A nanobody on the helical face of a HEAT repeat protein

The target was a HEAT repeat domain-containing protein from Chloroflexota, and the sequence used may be only one domain of it. HEAT repeats are pairs of helices stacked side by side. The site addressed here lay mostly on helices, and its chemistry was mixed. Leu48, Leu51, Phe55, Phe75 and Leu76 offered greasy surface, while Gln52, Gln68 and Gln78 wanted polar partners and Glu49, Lys56, Arg72 and Arg79 brought charge. The problem was to cover the greasy part without leaving the polar and charged groups badly matched.

The structures and the binding outcomes alike were computed from predicted interfaces; nothing here has been measured.

Target sequence: MLGCAGINGYMPDKRVIEYHLSRLHDRSPAARIKAIRELGLLGDPATLEPLQVIFKNDPDAEVRKAAQDAGRAIFLKQREQSSAS

Starting nanobody sequence: EVQLVESGGGVVQPGGSLRLSCAASGSTFNIIYEAWYRQAPGKQRELVALISILGYIKSADSVKGRFTISRVNAKDTVYLQMNSLRPEDTALYYCYMSRYVDGTTEDYWGQGTLVTVSS

Co-folded model of the target and the binder:
């Protein structure tokens, strides 16, 4: 898939994040949810703002819930990395 | 560059209520979360409540059911509604914001507003 950078100690490749961000506009709610979940796993705080837009505006309730869940996961990962516990 | 200004602190009797406000100005985008912390005399600063940008809320056990954090995005303002106040809630209350800018986390603190609960 994408490949060059390792995951530990390195932010996810910007191209991987941009790929999933582009899929947030897919006609299929299932495809949007999958992209949202991938962004949640990647854990980059830069994606919180696009996820907030989805949470506020997406017509599909399950997509909105997925955006909120992904945002929570990103937030919790960020606190874990900064708190040393 | 963000500036946080707290207001609403004061002196109140036990059982009373106060609402703290934190107005943010400057570059208030890319927020990760906002929070209220407090520091009582002789104690370490502790988290009171936080609210993430997507609405996840966490509160200290000592204030659950009594304090409610909320955010009004249109005003760039975070509130702490404090009900059923107790003498042990006496502290300097600080507003906090975390932003993510250009791959780094930036921390912003207000100057604090004093809450005194005494008869």
């Amino acid at each position: 898939m994408l490949g060059c950078a390792g995951i530990n100690g390195y932010m996810p490749d910007k191209r991987v994040i941009e790929y999933h961000l582009s899929r947030l506009h897919d006609r299929s709610p299932a495809a949007r949810i999958k992209a949202i979940r991938e962004l949640g796993l990647l854990g980059d705080p830069a994606t919180l703002e696009p996820l907030q837009v989805i949470f506020k505006n997406d017509p599909d309730a399950e997509v909105r819930k997925a955006a909120q869940d992904a945002g929570r996961a990103i937030f919790l990962k960020q606190r874990e990395q900064s708190s040393a516990s | 560059e963000v500036q946080l200004v707290e207001s609403g602190g004061g002196v109140v009797q036990p059982g009373g209520s106060l609402r703290l406000s934190c107005a943010a100005s400057g570059s208030t985008f890319n927020i990760i979360y906002e929070a209220w912390y407090r520091q009582a005399p002789g104690k370490q600063r502790e988290l009171v409540a936080l609210i993430s940008i997507l609405g996840y809320i966490k509160s200290a056990d000592s204030v659950k059911g009594r304090f409610t954090i909320s955010r009004v995005n249109a005003k760039d303002t975070v509130y702490l509604q404090m009900n059923s106040l107790r003498p042990e809630d006496t502290a300097l209350y600080y507003c906090y914001m975390s932003r993510y800018v250009d791959g780094t986390t930036e921390d912003y603190w207000g100057q604090g507003t004093l809450v005194t609960v005494s008869s």

Residues were numbered sequentially along each chain, not by an antibody scheme. In the starting model, the nanobody's second loop, CDR2, made most of the contacts. Ile32 and Tyr33 in CDR1 and Tyr100 and Thr105 in CDR3 added others. Each variant below was compared with the parent sequence, meaning the best design up to that point.

The first mutation was Tyr56Asn, in CDR2. The parent Tyr56 lay against the target's Arg72, Phe75 and Leu76. The binder carrying Tyr56Asn was predicted to fall far short of the parent in binding the target, so Tyr56 stayed. The model gave no reliable placement for the variant, and no new contacts could be read. Asn is small and polar, and the likely cost was the loss of an aromatic ring over a largely greasy patch.

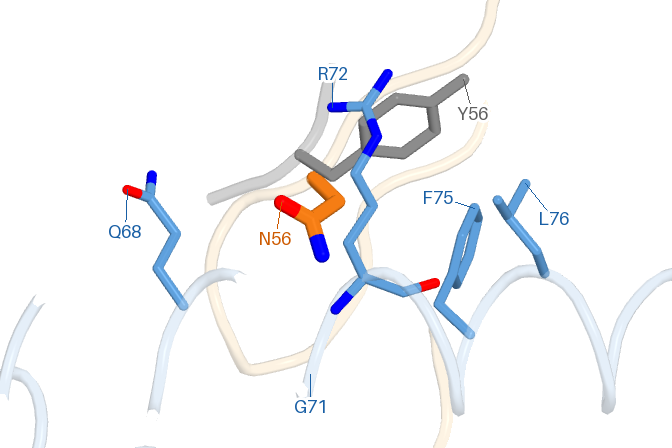
Close-up of Tyr56Asn near the target's Arg72, Phe75 and Leu76, with the old side chain in gray, the new one in orange and the target's residues in blue. These views use one predicted model apiece and draw its polar contacts as dashes; only those that persist from model to model count as bonds in the text.

Next came Leu54Tyr, also in CDR2. Leu54 touched Leu51, Gln52, Phe55 and Gly71 of the target, and its backbone hydrogen-bonded to Gln68. According to the prediction, Leu54Tyr made the binder much worse at holding the target, and the mutation was dropped. The modelled complex was too uncertain to show where Tyr54 went. A plausible reason is size: the space that took Leu may not have had room for a bulky ring.

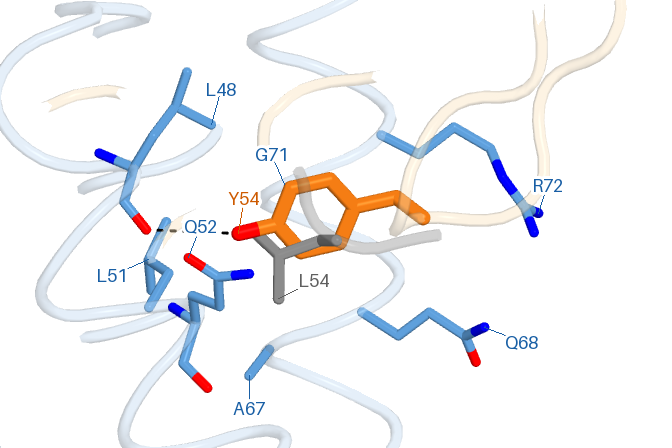
Close-up of Leu54Tyr near the target's Leu48, Leu51, Gln52 and Gln68.

The third variant carried Leu50Tyr, at the start of CDR2, where Leu50 rested on the target's Phe75. With this mutation the binder was predicted to end up binding worse, and Leu50 was kept. Again the model could not place the variant dependably. Tyr is larger than Leu and carries a polar hydroxyl, and either property may have disturbed this contact.

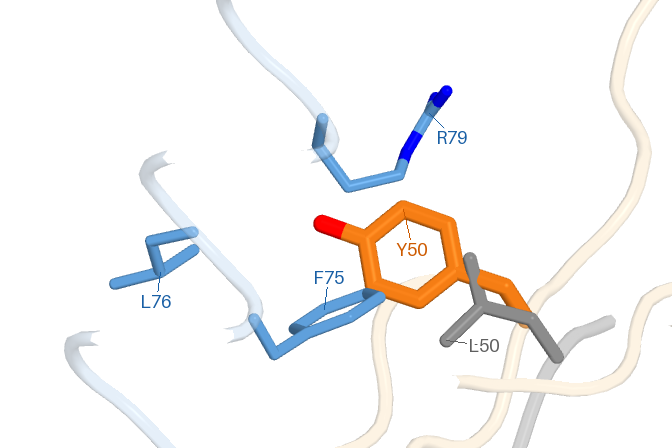
Close-up of Leu50Tyr near the target's Phe75, Leu76 and Arg79.

Asn30Trp moved the work to CDR1. Asn30 had only a marginal contact with Glu49 of the target. With Trp30 in place, engagement with the target was predicted to be severely impaired, and the parent sequence stood. No trustworthy pose emerged. The small contact that was lost cannot explain so large a drop; the bulk of Trp at a spot that had held a small polar residue is a more likely cause.

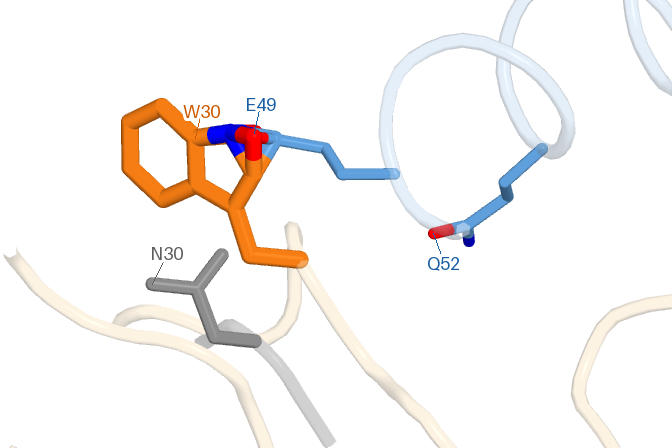
Close-up of Asn30Trp near the target's Glu49 and Gln52.

Phe29Leu sat one residue earlier in CDR1. Phe29 also did little more than graze Glu49. The binder carrying Phe29Leu was predicted to roughly match the parent in binding the target, and the mutation was not adopted. Leu29 kept the same slight contact. Both side chains are greasy and neither did much at the interface, which probably explains the small effect.

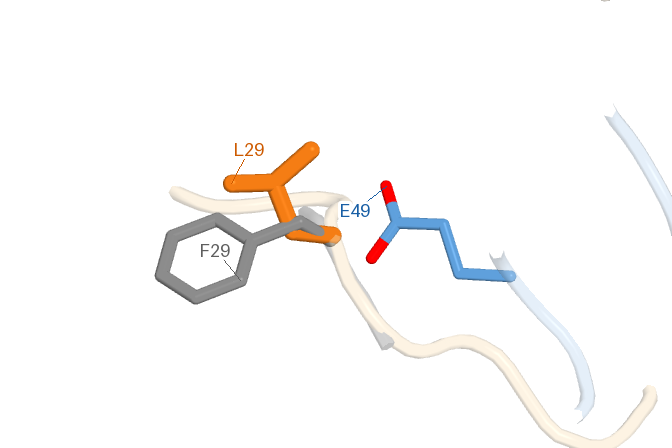
Close-up of Phe29Leu near the target's Glu49.

Leu54His returned to the CDR2 position whose Leu reached Leu51, Gln52, Phe55 and Gly71 and whose backbone bonded to Gln68. According to the prediction, Leu54His made the binder far worse at holding the target, and Leu54 remained. The variant had no dependable pose of its own. His is more polar than Leu and has a ring, so it was probably a poor substitute among these mostly greasy neighbors.

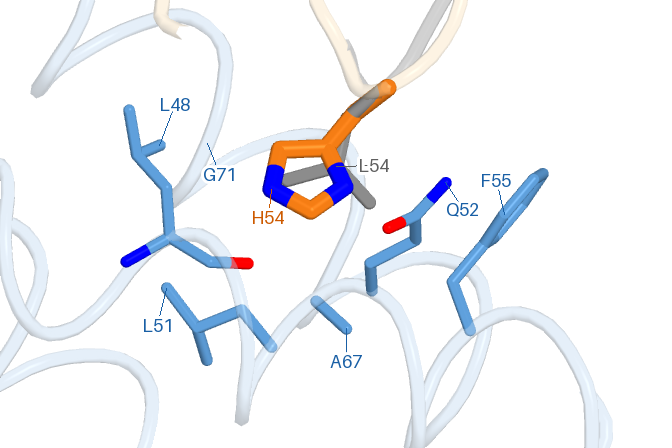
Close-up of Leu54His, laid onto the earlier design's pose, near the target's Leu48, Leu51, Phe55 and Ala67.

The next mutation, Gly55Asp, was at the neighboring CDR2 position. Gly55 had made no lasting contact with the target. With Asp55 the binder was predicted to end up binding better, and the mutation was carried forward into the parent sequence. The new side chain touched the target's Phe55. That contact alone hardly accounts for the gain; the negative charge may also have suited the target's nearby Lys56, although no salt bridge was modelled in this variant.

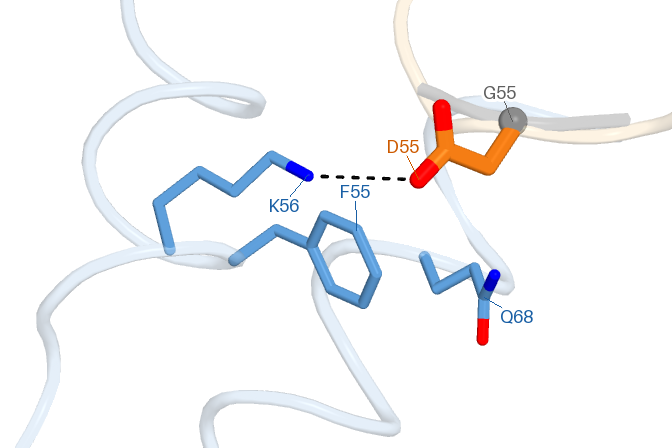
Close-up of Gly55Asp near the target's Phe55, Lys56 and Gln68.

Ile53Gly followed, still in CDR2. In the new parent, Ile53 lay against Gln52 of the target and its backbone hydrogen-bonded to the same residue. Were the binder to take on Ile53Gly, its engagement with the target would likely be greatly impaired, so Ile53 was retained. The model found no convincing arrangement for the variant. Gly has no side chain to cover the target, and it also makes a loop more flexible; the first loss is the simpler explanation.

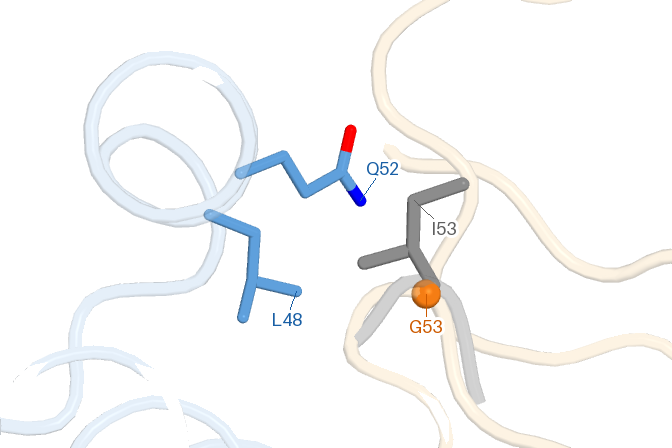
Close-up of Ile53Gly near the target's Leu48 and Gln52.

Ser52Thr changed a small CDR2 residue that sat against Phe75 of the target. The binder carrying Ser52Thr was predicted to outperform the parent in binding the target, and Thr52 joined the parent sequence. Thr52 still met Phe75. Elsewhere, Leu54 gained contact with Ala67 while Tyr56 lost its contact with Leu76. The extra methyl group of Thr probably offered Phe75 a little more greasy surface.

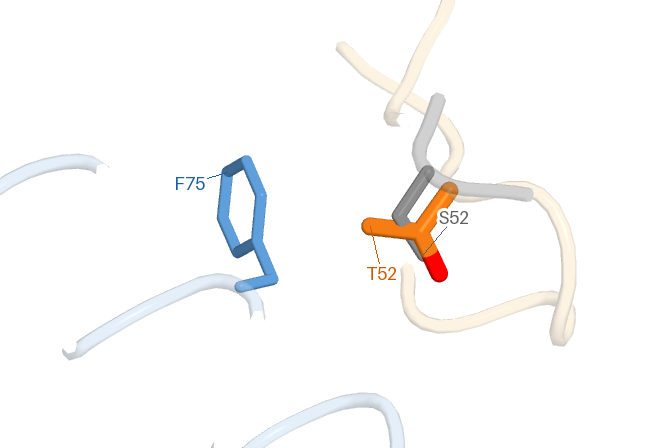
Close-up of Ser52Thr near the target's Phe75.

Tyr33His, in CDR1, replaced another residue that lay on Phe75 of the target. According to the prediction, Tyr33His made the binder neither clearly better nor clearly worse at holding the target, and Tyr33 was kept. His33 held the contact with Phe75. His is also aromatic, which may be why the exchange was tolerated.

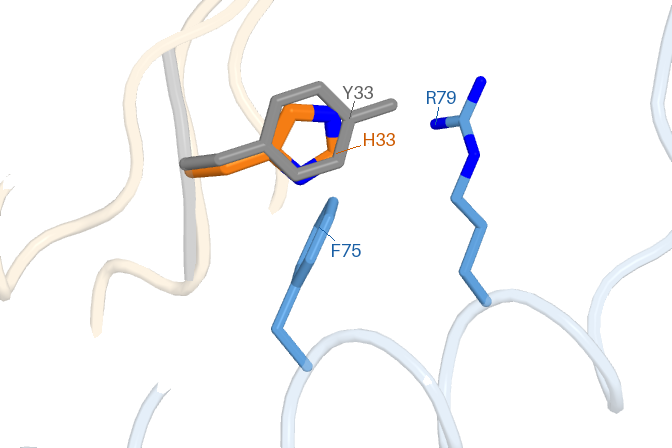
Close-up of Tyr33His near the target's Phe75 and Arg79.

Leu50Arg revisited the CDR2 residue resting on Phe75. With this mutation the binder was predicted to end up binding far worse, and Leu50 stayed. No dependable pose was obtained. Arg is long and positively charged, and the target's Arg79 lies close by, so repulsion between like charges may have added to the loss of a compact greasy side chain.

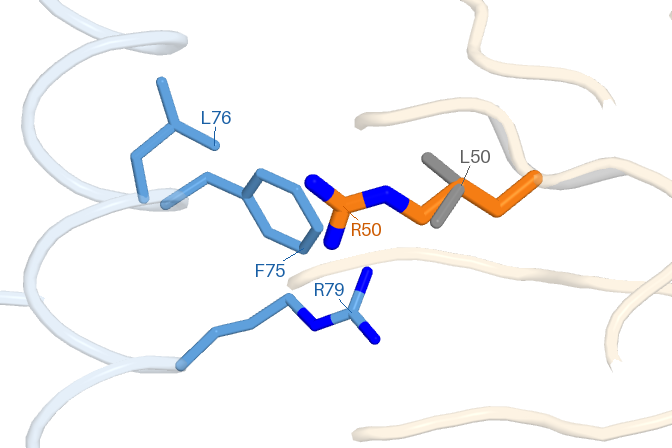
Close-up of Leu50Arg, laid onto the earlier design's pose, near the target's Phe75, Leu76 and Arg79.

Tyr56Phe removed only a hydroxyl from the CDR2 residue that, in this parent, touched Arg72 and Phe75 of the target. With Phe56, engagement with the target was predicted to be about as good as before, and the mutation was not carried forward. Phe56 kept both contacts, and the binder's Asp55 gained a salt bridge with the target's Lys56, without a clear overall benefit. The ring appears to matter more here than the hydroxyl.

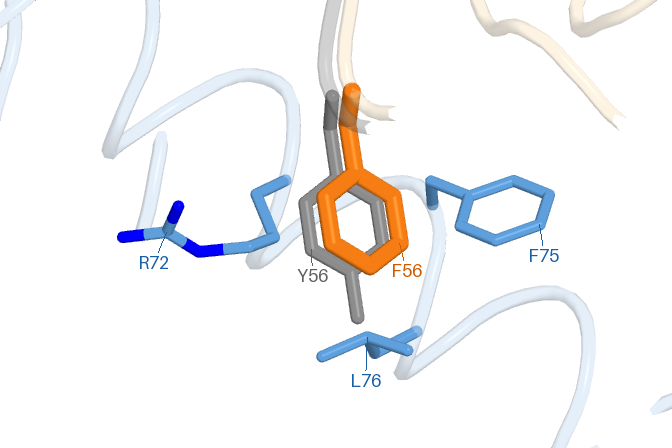
Close-up of Tyr56Phe near the target's Arg72, Phe75 and Leu76.

Lys58Glu reversed a charge near the end of CDR2. Lys58 had stood close to the target's Arg79, positive beside positive. The binder carrying Lys58Glu was predicted to outperform the parent by a wide margin in binding the target, and Glu58 was carried forward. It formed a salt bridge with Arg79. Replacing a repulsion with an attraction is the likely reason.

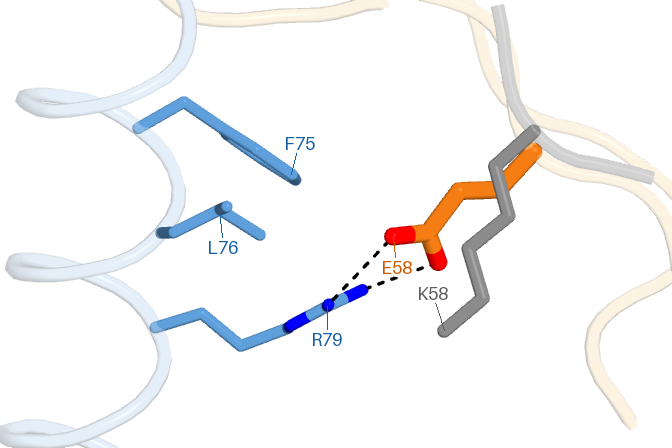
Close-up of Lys58Glu near the target's Phe75, Leu76 and Arg79.

Ile32Gly emptied a CDR1 position whose side chain lay on Pro45 and Leu48 of the target. According to the prediction, Ile32Gly made the binder worse at holding the target, and Ile32 was kept. Gly32 made no lasting contact. Ile53 picked up Glu49 and Tyr100 picked up Leu48, but Tyr100 let go of Ala46 and Thr105 lost its hydrogen bond to Gln78. The neighbors' new contacts apparently did not make up for the missing greasy side chain.

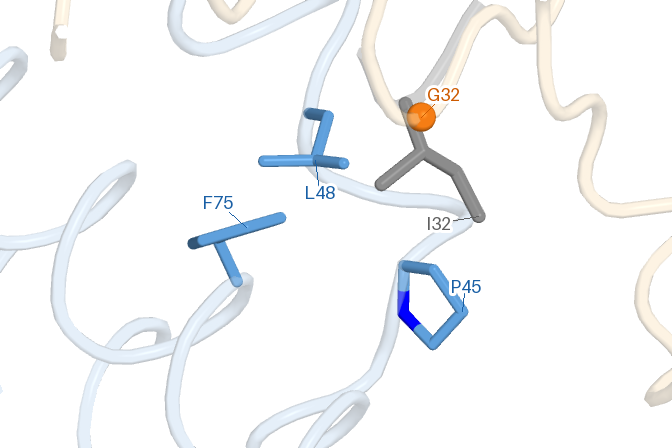
Close-up of Ile32Gly near the target's Pro45, Leu48 and Phe75.

Leu50Trp again concerned the CDR2 residue on Phe75. With Trp50 the binder was predicted to end up binding far worse, and the mutation was rejected. Trp50 still touched Phe75, but the surroundings shifted. Leu47 reached Arg79, the backbone of Asp55 bonded to Gln68, and Tyr56 hydrogen-bonded to Arg72. In exchange, the backbone bond from Asn30 to Glu49 disappeared, as did the contacts of Leu54 with Leu48 and of Tyr56 with Phe75. The bulk of Trp may have pushed the loops out of a better arrangement.

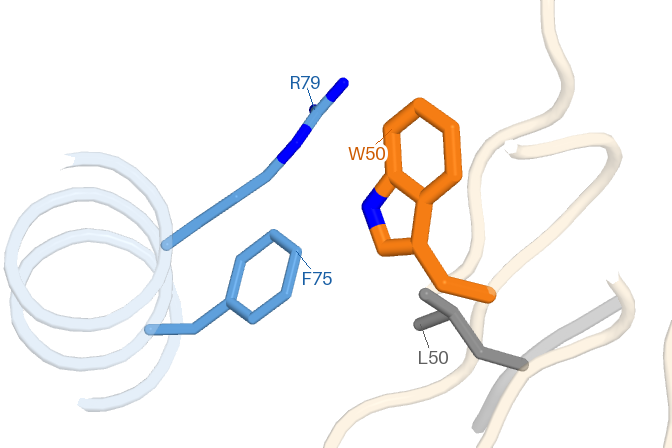
Close-up of Leu50Trp near the target's Phe75 and Arg79.

Val101Arg tested a CDR3 residue with no lasting contact to the target. If the binder took on Val101Arg, its engagement with the target would likely be preserved, with no clear gain, so Val101 stayed. Arg101 found no partner either. Thr105 lost its hydrogen bond to Gln78, yet the predicted binding hardly moved, which suggests that this bond contributed little.

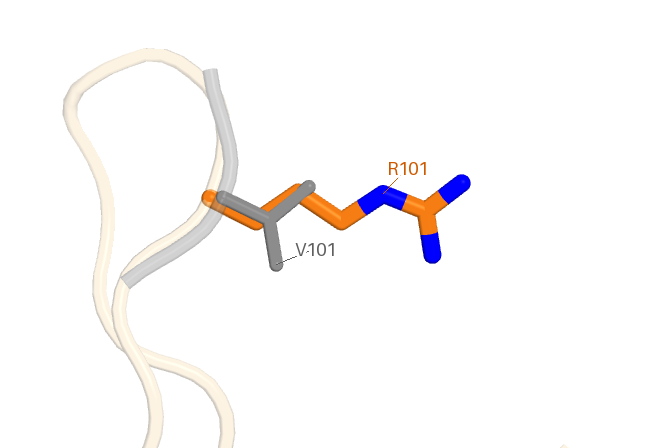
Close-up of Val101Arg, where no target residue is close enough to be drawn.

Leu54Pro came back to the center of CDR2. By now Leu54 touched Leu48, Leu51, Gln52, Phe55, Ala67 and Gln68 of the target, and its backbone still bonded to Gln68. The binder carrying Leu54Pro was predicted to underperform the parent severely in binding the target, and Leu54 was retained. The variant could not be placed with any confidence. Pro is rigid and has no backbone NH to give to a hydrogen bond, so it may have disturbed the loop as well as the greasy contact.

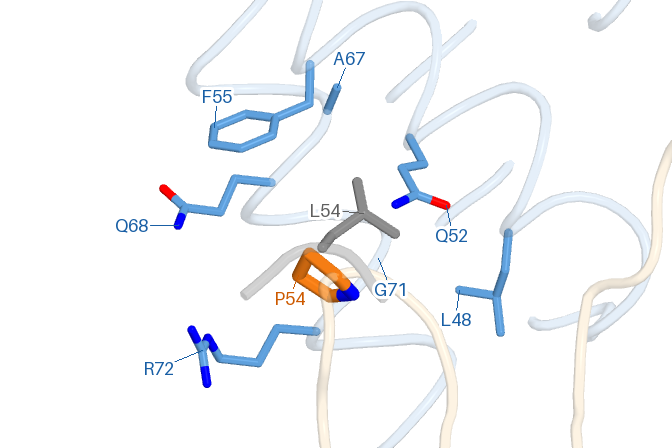
Close-up of Leu54Pro near the target's Leu48, Phe55, Ala67 and Gln68.

Glu34Met changed a CDR1 residue that did not reach the target. According to the prediction, Glu34Met left the binder about as good at holding the target as before, and the parent sequence was unchanged. Met34 made no contact either. The hydrogen bond from Thr105 to Gln78 was lost again, with no clear effect on the outcome.

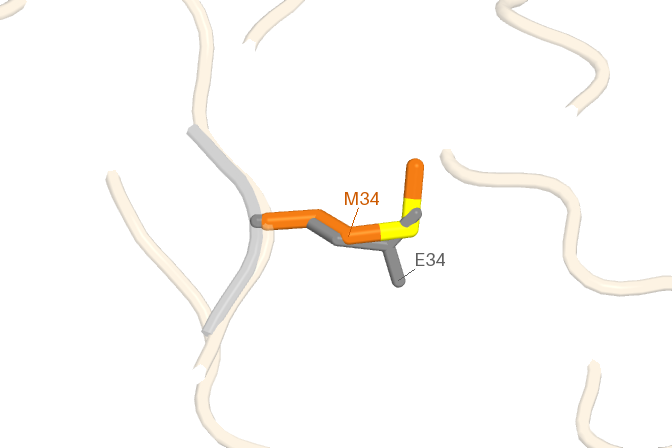
Close-up of Glu34Met, where no target residue is close enough to be drawn.

The best design overall was therefore the parent carrying Gly55Asp, Ser52Thr and Lys58Glu together, predicted to bind far better than the starting nanobody.

Final nanobody sequence: EVQLVESGGGVVQPGGSLRLSCAASGSTFNIIYEAWYRQAPGKQRELVALITILDYIESADSVKGRFTISRVNAKDTVYLQMNSLRPEDTALYYCYMSRYVDGTTEDYWGQGTLVTVSS

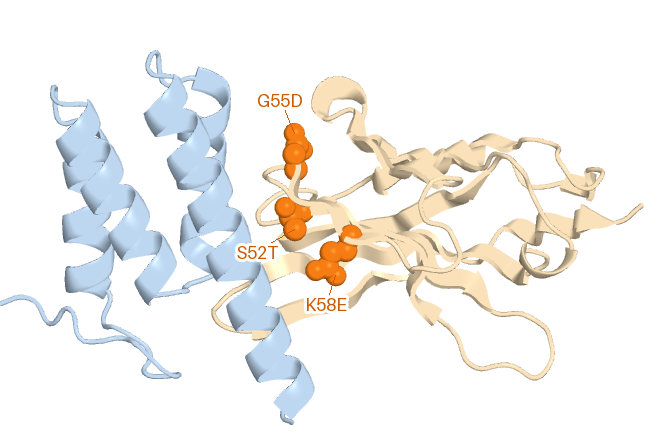
The whole final complex, with the target in pale blue, the binder in pale orange and the side chains that differ from the start as orange spheres.

For this target, the predictions favor a CDR2 that presents compact greasy side chains at its center. Leu54 looked least replaceable: Tyr, His and Pro all cost a great deal there. Leu50, facing Phe75, also appeared to want to stay Leu, since Tyr, Arg and Trp were all predicted to be worse, and Trp failed even while touching Phe75. Position 56 called for an aromatic ring, with Tyr and Phe about equal and Asn poor. Ile53 and Ile32 should keep a side chain with some greasy surface, because Gly was unfavorable at both, though no other replacement was tried. At position 33 either Tyr or His seemed to serve against Phe75.

Around this core, the predictions favor Thr at 52 and acidic residues at 55 and 58. The case for Glu58 is the clearest, as it pairs with the target's Arg79, where a positive charge should be avoided. The reason for the gain from Asp55 is less certain. A bulky Trp at position 30 is best avoided. Positions 29, 34 and 101 had little influence in the changes tried, and the hydrogen bond from Thr105 to Gln78 seemed dispensable. Touching the target was not enough by itself; the side chain also had to suit its place in size and charge.